# Stepwise mutation of a minibinder against Slr1425

The target is the Slr1425 protein from Cyanophyceae.

Target sequence: MPNPAIGLAQQFGDYLAQGDYAKAHGLLCSALQRQYSPSTLRADVETMIYYGSGPIQRAIAMADCLLTDWQYPPMEANDLAWVYVSLEGEDFLEAVSVIVQQEGKKLAIRWLEWGRP

Starting binder sequence: MKKLLVTIYRDGDKYIIHYLPADSPSFKNRTVKQIEVTEEEAAEILARIKEIAEKEGVSLAEALSREENVRALFSGYEIEEVRR

The predicted pose of the binder on its target:
Amino acid sequence: MPNPAIGLAQQFGDYLAQGDYAKAHGLLCSALQRQYSPSTLRADVETMIYYGSGPIQRAIAMADCLLTDWQYPPMEANDLAWVYVSLEGEDFLEAVSVIVQQEGKKLAIRWLEWGRP
Amino acid sequence: MKKLLVTIYRDGDKYIIHYLPADSPSFKNRTVKQIEVTEEEAAEILARIKEIAEKEGVSLAEALSREENVRALFSGYEIEEVRR
Repeated sequence: MPNPAIGLAQQFGDYLAQGDYAKAHGLLCSALQRQYSPSTLRADVETMIYYGSGPIQRAIAMADCLLTDWQYPPMEANDLAWVYVSLEGEDFLEAVSVIVQQEGKKLAIRWLEWGRP
Repeated sequence: MKKLLVTIYRDGDKYIIHYLPADSPSFKNRTVKQIEVTEEEAAEILARIKEIAEKEGVSLAEALSREENVRALFSGYEIEEVRR
């Protein structure tokens, strides 16, 4: 049975590739939504890929690399998975790593880190 | 464990390729494999990766996650180990 965290991580990456930072922001957990704005997400992406010749063209949540056990940041009881999302552009292969957790009745991203592992 | 996580990005006048096994992506105190290439070499590498991905019917990241492909792509380059 596939881990539902992959679906959420893939959706997050897709919104980044579409430049839809409002929808990407909506996938963050409540606490993280208060810390970030859609414009802050856009700025982070632009900082990561500024040297490239274009935008993120494709996002791939790497299902075969999903983790359910990791050391940093400390795991929380409601965590489902760590998912590495590859972000492909014309002349780059960047990434965002996300931790997906159960927040009430829905899944949400509680932590993210831009760039290379 | 055969899956790799690979990034390719520009740093100044050079391109950097980082990769490590996917089994523990904690970025603190990890040793990663690093290859520095020229812009011309990066273009050739990216073209080869795109060809492999097309032949295998997968994304660039999926093609690079396969250790045999990474080994074939980078066999002629100096690979450094760098602590992150």

All structures and rankings here are computed predictions, and none has been confirmed by experiment.

## Step 1. Binder position 27

With the loop mutation F27→Q, the binder ranks higher than the starting design. The phenylalanine lies against target W82 and P117, whereas the glutamine hydrogen-bonds to target Q71. Binder H18 gains contact with target R116 and a hydrogen bond to the P117 backbone, and binder P25 meets P117, while binder K3 and L5 lose some packing. The benefit may come from this wider resettling as much as from the amide itself. This variant becomes the working design.

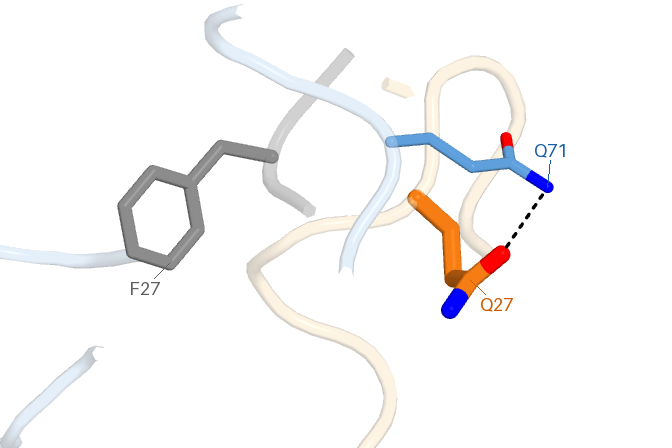
F27→Q beside target Q71, with the old binder laid onto the new pose, the old side chain gray, the new one orange and the target blue. Only one of the repeated predictions is pictured each time, with dashes for its possible hydrogen bonds; the discussion ignores those that don't recur across predictions.

## Step 2. Binder positions 6, 22 and 59

V6→L + A22→L + S59→R ranks far lower than the working design and is discarded. Position 6 stays marginal to the interface, and binder L22 reaches target L67 as well as C65. Binder R59 keeps the serine's contact with target I60 and forms a salt bridge with E88, but also sits against the target's positive R58. Charge repulsion or crowding by the larger side chains could be responsible, although no mutation is tested alone.

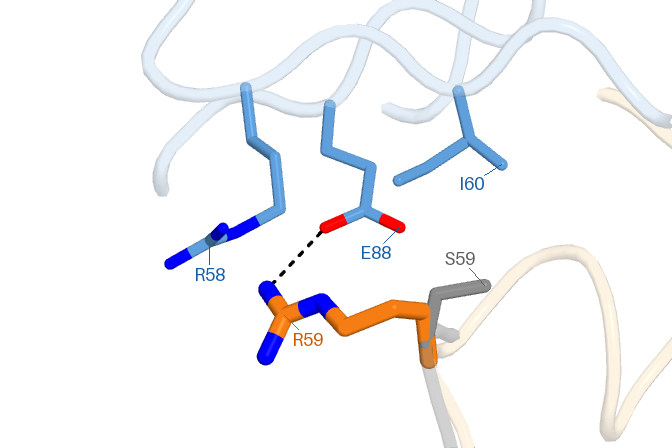
S59→R with target R58, I60 and E88.

## Step 3. Binder positions 9, 18 and 26

Y9→E + H18→W + S26→L leaves the ranking about the same. Binder E9 gives up target Y51 and forms a salt bridge with R116, at the price of approaching the target's negative E94. Binder W18 retains target R116 but loses P117, while binder L26 keeps the backbone hydrogen bonds to target Q71 and Y72 and adds packing against Y72. Gains and losses may cancel, and none of the mutations is kept.

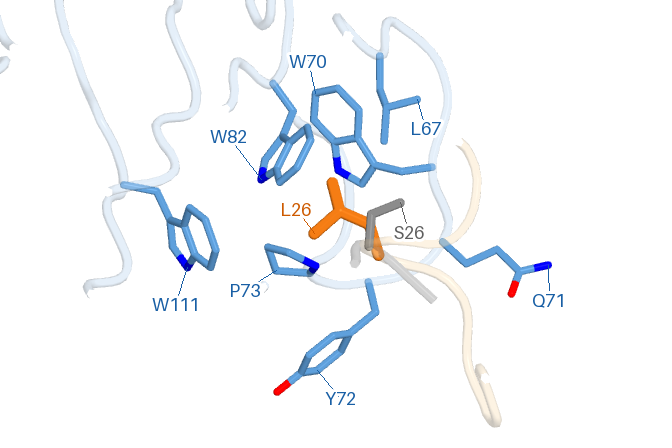
S26→L among target residues including W70, Q71, Y72 and W82.

## Step 4. Binder position 60

L60→I, in the second helix, ranks level with the working design and is not adopted. Both isomers rest against target E88, but the isoleucine variant lacks the hydrogen bond from its backbone to that residue. This bond alone therefore appears dispensable.

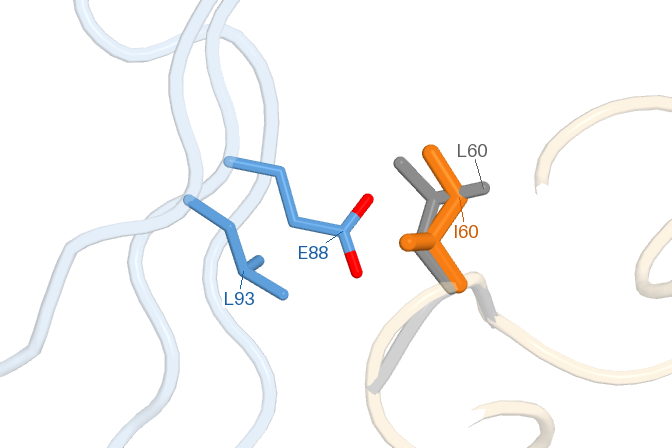
L60→I with target E88 and L93.

## Step 5. Binder position 15

The ranking is essentially unchanged by Y15→W, in the second strand. The tyrosine only grazes target Y51 and D91, and the larger indole makes fuller contact with both. The added surface brings no evident advantage, so the tyrosine stays.

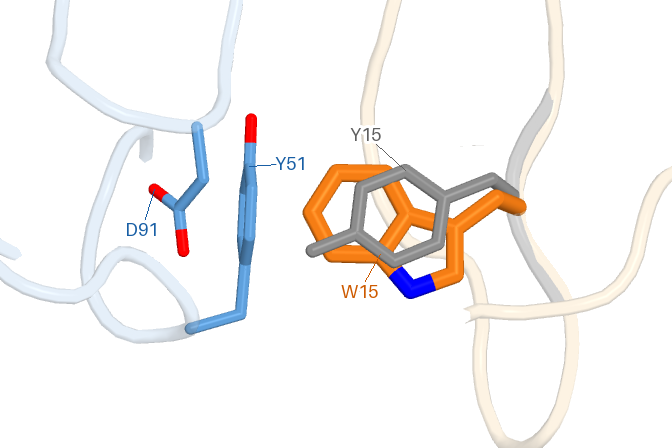
Y15→W with target Y51 and D91.

## Step 6. Binder positions 8, 15 and 50

A design carrying I8→E + Y15→N + K50→N ranks far lower and is dropped. In the working design, binder I8 pairs backbone to backbone with target L93 and lies against it, binder K50 forms a salt bridge and hydrogen bond with target E90, and binder Y15 is peripheral. The mutant cannot be placed reliably on the target, so its contacts are unknown. A carboxylate at a hydrophobic contact and the removal of a charge pair are both plausible causes.

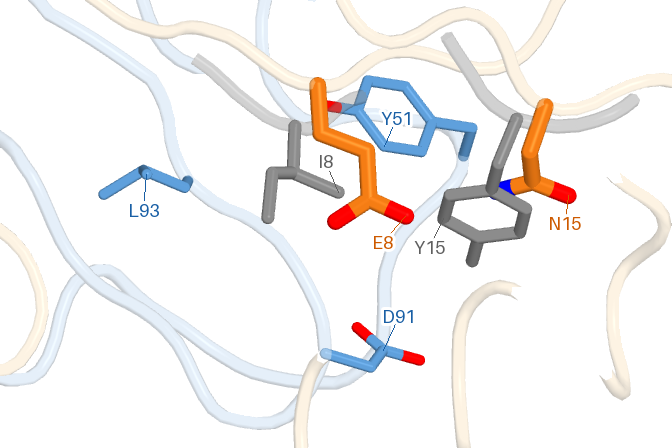
I8→E + Y15→N with target Y51, D91 and L93.

## Step 7. Binder position 18

H18→S ranks about even with the working design and is not retained. The histidine, on the second strand, touches target R116 and P117 and hydrogen-bonds to the P117 backbone. The short serine makes no lasting contact, which suggests that these interactions with the target's C-terminus contribute little on their own.

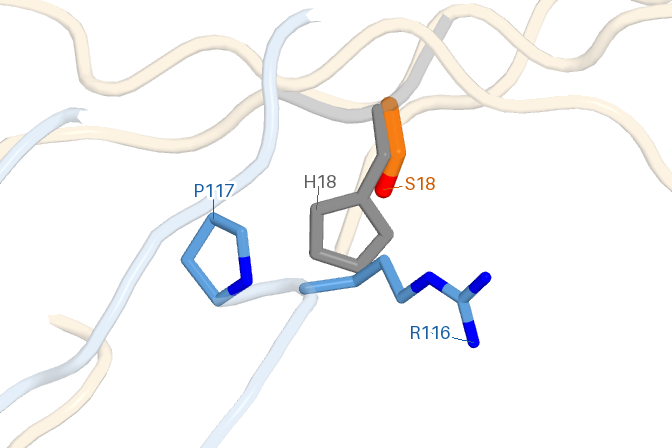
H18→S with target R116 and P117.

## Step 8. Binder positions 10, 25 and 63

R10→K + P25→V + A63→L ranks higher, and all three mutations enter the working design. Binder K10 lies against target Y51 as the arginine does, and position 63 has no persistent target contact in either form. In the loop, binder V25 keeps the proline's contact with target P117 and extends to W82, a suitable partner for a branched hydrophobic side chain.

Elsewhere, binder Y15 gains a hydrogen bond to the backbone of target D91. Binder L5 leaves target M62, and backbone hydrogen bonds from binder S26 to target Q71 and from binder A61 to target E88 are lost. The valine offers the most direct explanation, but its effect cannot be separated from those of the other mutations.

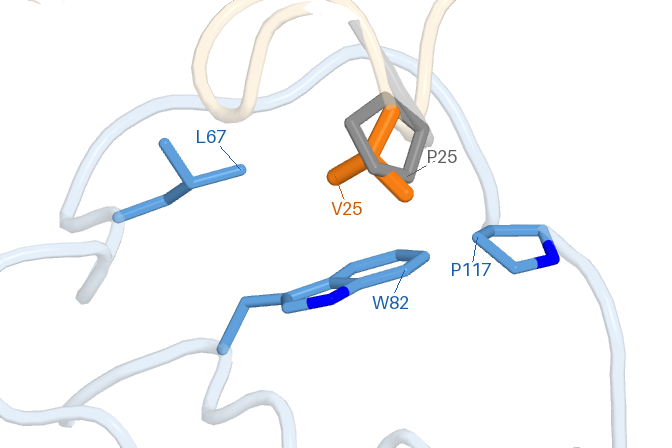
P25→V with target L67, W82 and P117.

## Step 9. Binder positions 15, 28 and 60

Against the new working design, Y15→W + K28→E + L60→I makes no appreciable difference in rank and is set aside. Binder W15 exchanges the hydrogen bond to target D91 for packing against Y51 and D91, and binder I60 again lacks the backbone bond to target E88. Position 28 holds target Q71 through its main chain, which may explain why charge reversal is tolerated.

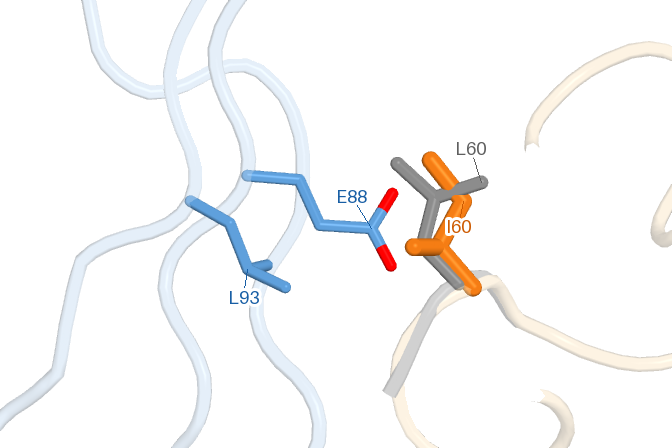
L60→I beside target E88 and L93.

## Step 10. Binder positions 15, 18 and 20

Y15→W + H18→D + L20→T ranks neither higher nor lower to any clear degree. Binder W15 again covers target Y51 and D91. Binder D18 only skims target R116 and P117, forming no salt bridge despite the nearby arginine, while the smaller T20 still reaches target P117. The salt bridge between binder K3 and target D64 disappears without evident cost. The working design is unchanged.

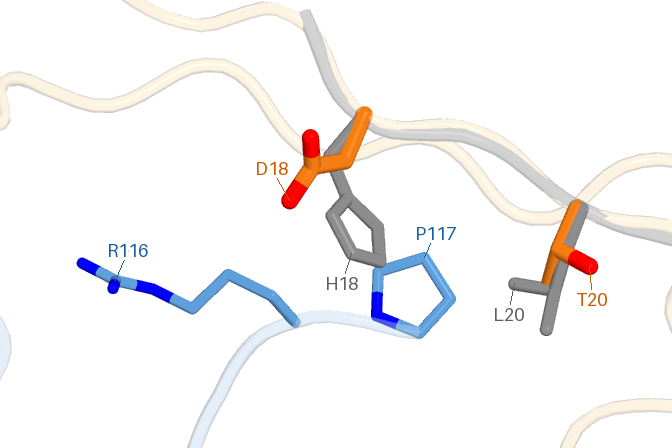
H18→D + L20→T with target R116 and P117.

## Step 11. Binder position 46

With L46→Y in the first helix, the ranking holds steady. The leucine touches target D91, whereas the tyrosine spreads over E90, D91 and F92 and hydrogen-bonds to the target backbone at G89 and F92. Binder Y15 meanwhile loses its bond to target D91. The contacts do not clearly explain why the broader footprint brings no gain, and the leucine stays.

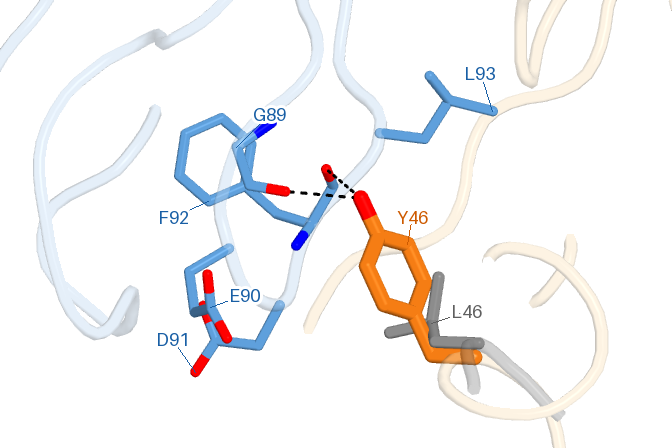
L46→Y with target G89, E90, D91, F92 and L93.

## Step 12. Binder positions 15, 20 and 30

Y15→W + L20→Y + R30→Y ranks on a par with the working design and is not carried forward. Binder W15 behaves as before. Binder Y20 keeps the leucine's contact with target P117, and Y30 settles against the same proline, which the arginine scarcely reaches. Binder H18 loses its hold on P117, so the new rings may simply redistribute contact around a small surface.

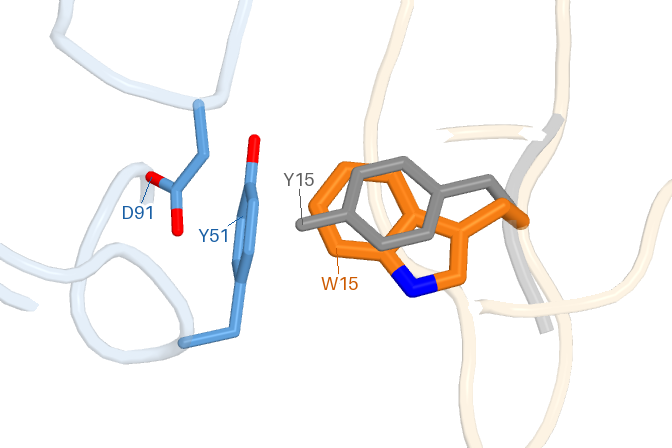
Y15→W beside target Y51 and D91.

## Step 13. Binder positions 18, 27 and 61

No clear shift in rank follows H18→R + Q27→F + A61→T, and the set is not kept. Binder R18 preserves most of the histidine's interactions. Where binder A61 touches only target M62, the threonine adds packing against I60 and S86 and hydrogen bonds to S86 and E88. The restored binder F27 rests against target Q71, as the glutamine now does, without returning to W82 and P117. Either glutamine matters less in this background or the other mutations offset its removal.

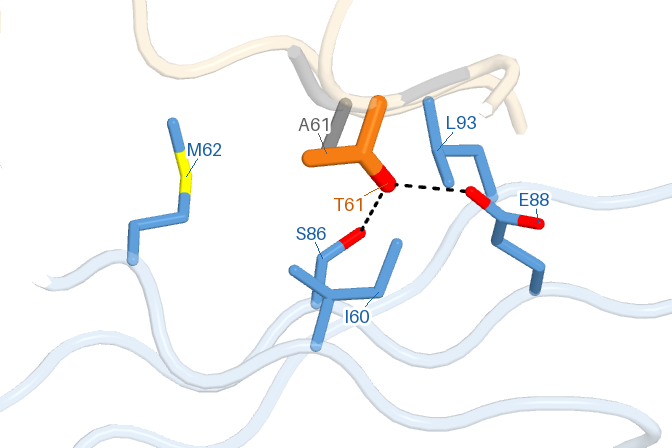
A61→T with target I60, M62, S86, E88 and L93.

## Step 14. Binder position 28

On its own, K28→E ranks about the same as the working design, which keeps its lysine. The backbone hydrogen bond to target Q71 survives, consistent with a contact that is indifferent to side-chain charge. Binder K3 again loses its salt bridge with target D64 at no apparent cost.

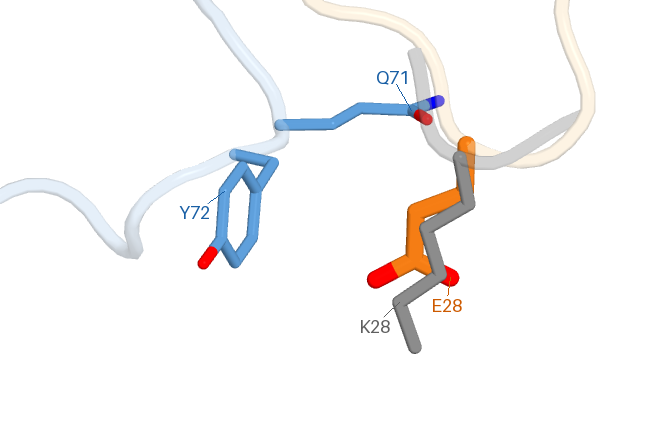
K28→E with target Q71 and Y72.

## Step 15. Binder position 15

Y15→W, applied alone to the current working design, leaves the rank where it is and is not adopted. Packing against target Y51 and D91 replaces the tyrosine's hydrogen bond to the D91 backbone. The two modes of contact appear roughly equivalent.

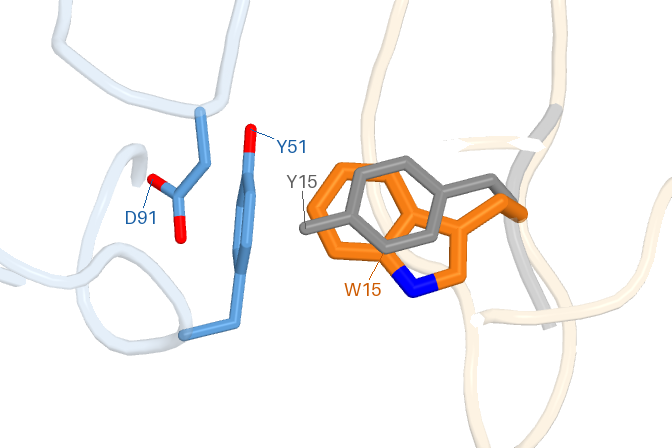
Y15→W next to target Y51 and D91.

## Step 16. Binder positions 8, 20 and 46

With I8→K + L20→S + L46→K, the binder ranks far lower, and the mutations are discarded. Binder K8 keeps the backbone pairing with target L93 but loses the isoleucine's packing. Binder S20 hardly reaches target P117, and binder K46 shifts from target D91 to a salt bridge and hydrogen bond with E90. Hydrogen bonds from binder Y15, H18 and K28 also vanish. As in step 6, a large drop accompanies a charge at position 8, which suggests that hydrophobic contact matters there, although neither step isolates it.

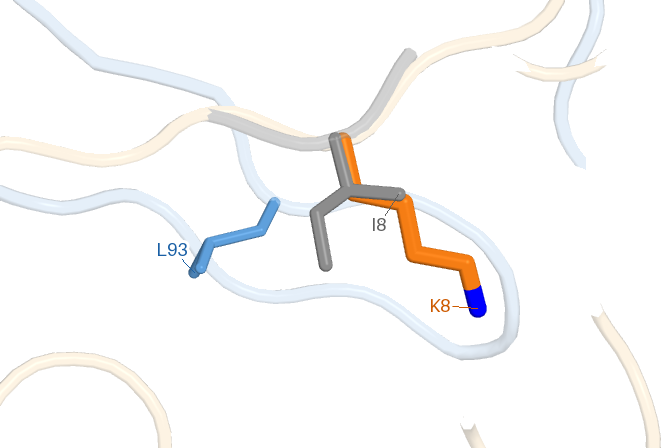
I8→K with target L93.

## Step 17. Binder positions 3, 9 and 18

K3→L + Y9→F + H18→R ranks alongside the working design and does not replace it. Binder L3 stays against target D64 and C65 without the salt bridge. Binder F9 retains target Y51 and R116, so the tyrosine hydroxyl seems unnecessary. At binder position 18, the hydrogen bond moves from the backbone of target P117 to that of R116.

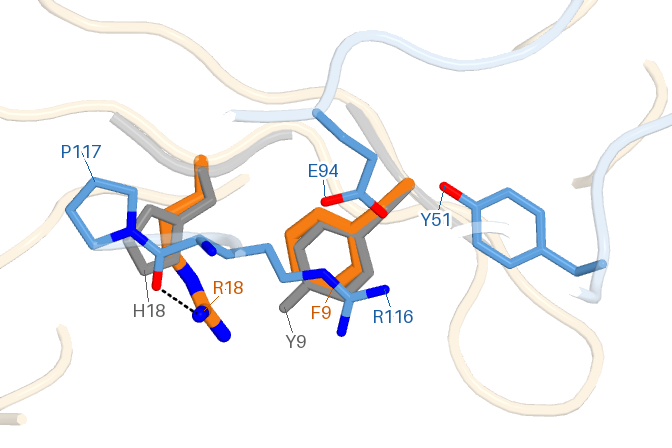
Y9→F + H18→R with target Y51, E94, R116 and P117.

## Final design

The best design overall is the one from step 8, carrying R10→K + P25→V + F27→Q + A63→L. It ranks far higher than the starting design, and its interface is predicted with confidence.

Final binder sequence: MKKLLVTIYKDGDKYIIHYLPADSVSQKNRTVKQIEVTEEEAAEILARIKEIAEKEGVSLAELLSREENVRALFSGYEIEEVRR

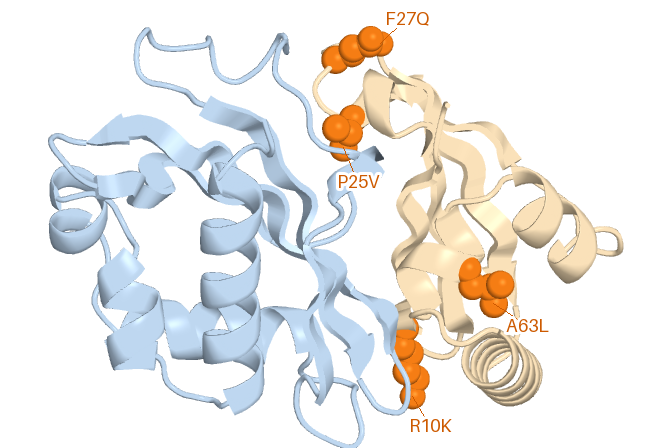
The final complex, with the target pale blue, the binder pale orange and the side chains that differ from the start as orange spheres.

## What the predictions favor for Slr1425

The modelled interface centers on the binder's first strand. Binder I8 pairs with target L93, flanked by binder L5 against target C65 and Y84, T7 against target E94 and R116, and Y9 against target Y51 and R116. The predictions favor keeping position 8 hydrophobic, while position 9 accepts either tyrosine or phenylalanine.

The binder loop at positions 25 to 28 covers target W70, Q71, Y72 and W82, and both improvements include a mutation there. Polar glutamine at 27 is the only mutation to raise the rank alone, though its advantage may depend on context. Hydrophobic valine at 25 is favored in company with K10 and L63. Positions 26 and 28 hydrogen-bond through their backbones and tolerate the replacements tried.

The binder's helices meet the target's acidic E88, E90 and D91 through nonpolar L46 and L60 and a positive K50. Binder positions 3, 15 and 18 are permissive, and extra contacts from positions 15, 46 or 61 bring no clear gain in predicted binding.

The predictions argue against a charge at position 8, at least when combined with loss of K50 or of the leucines at 20 and 46. They also disfavor an arginine at 59 beside target R58 together with bulkier residues at binder positions 6 and 22. Each of these cautions rests on combined mutations.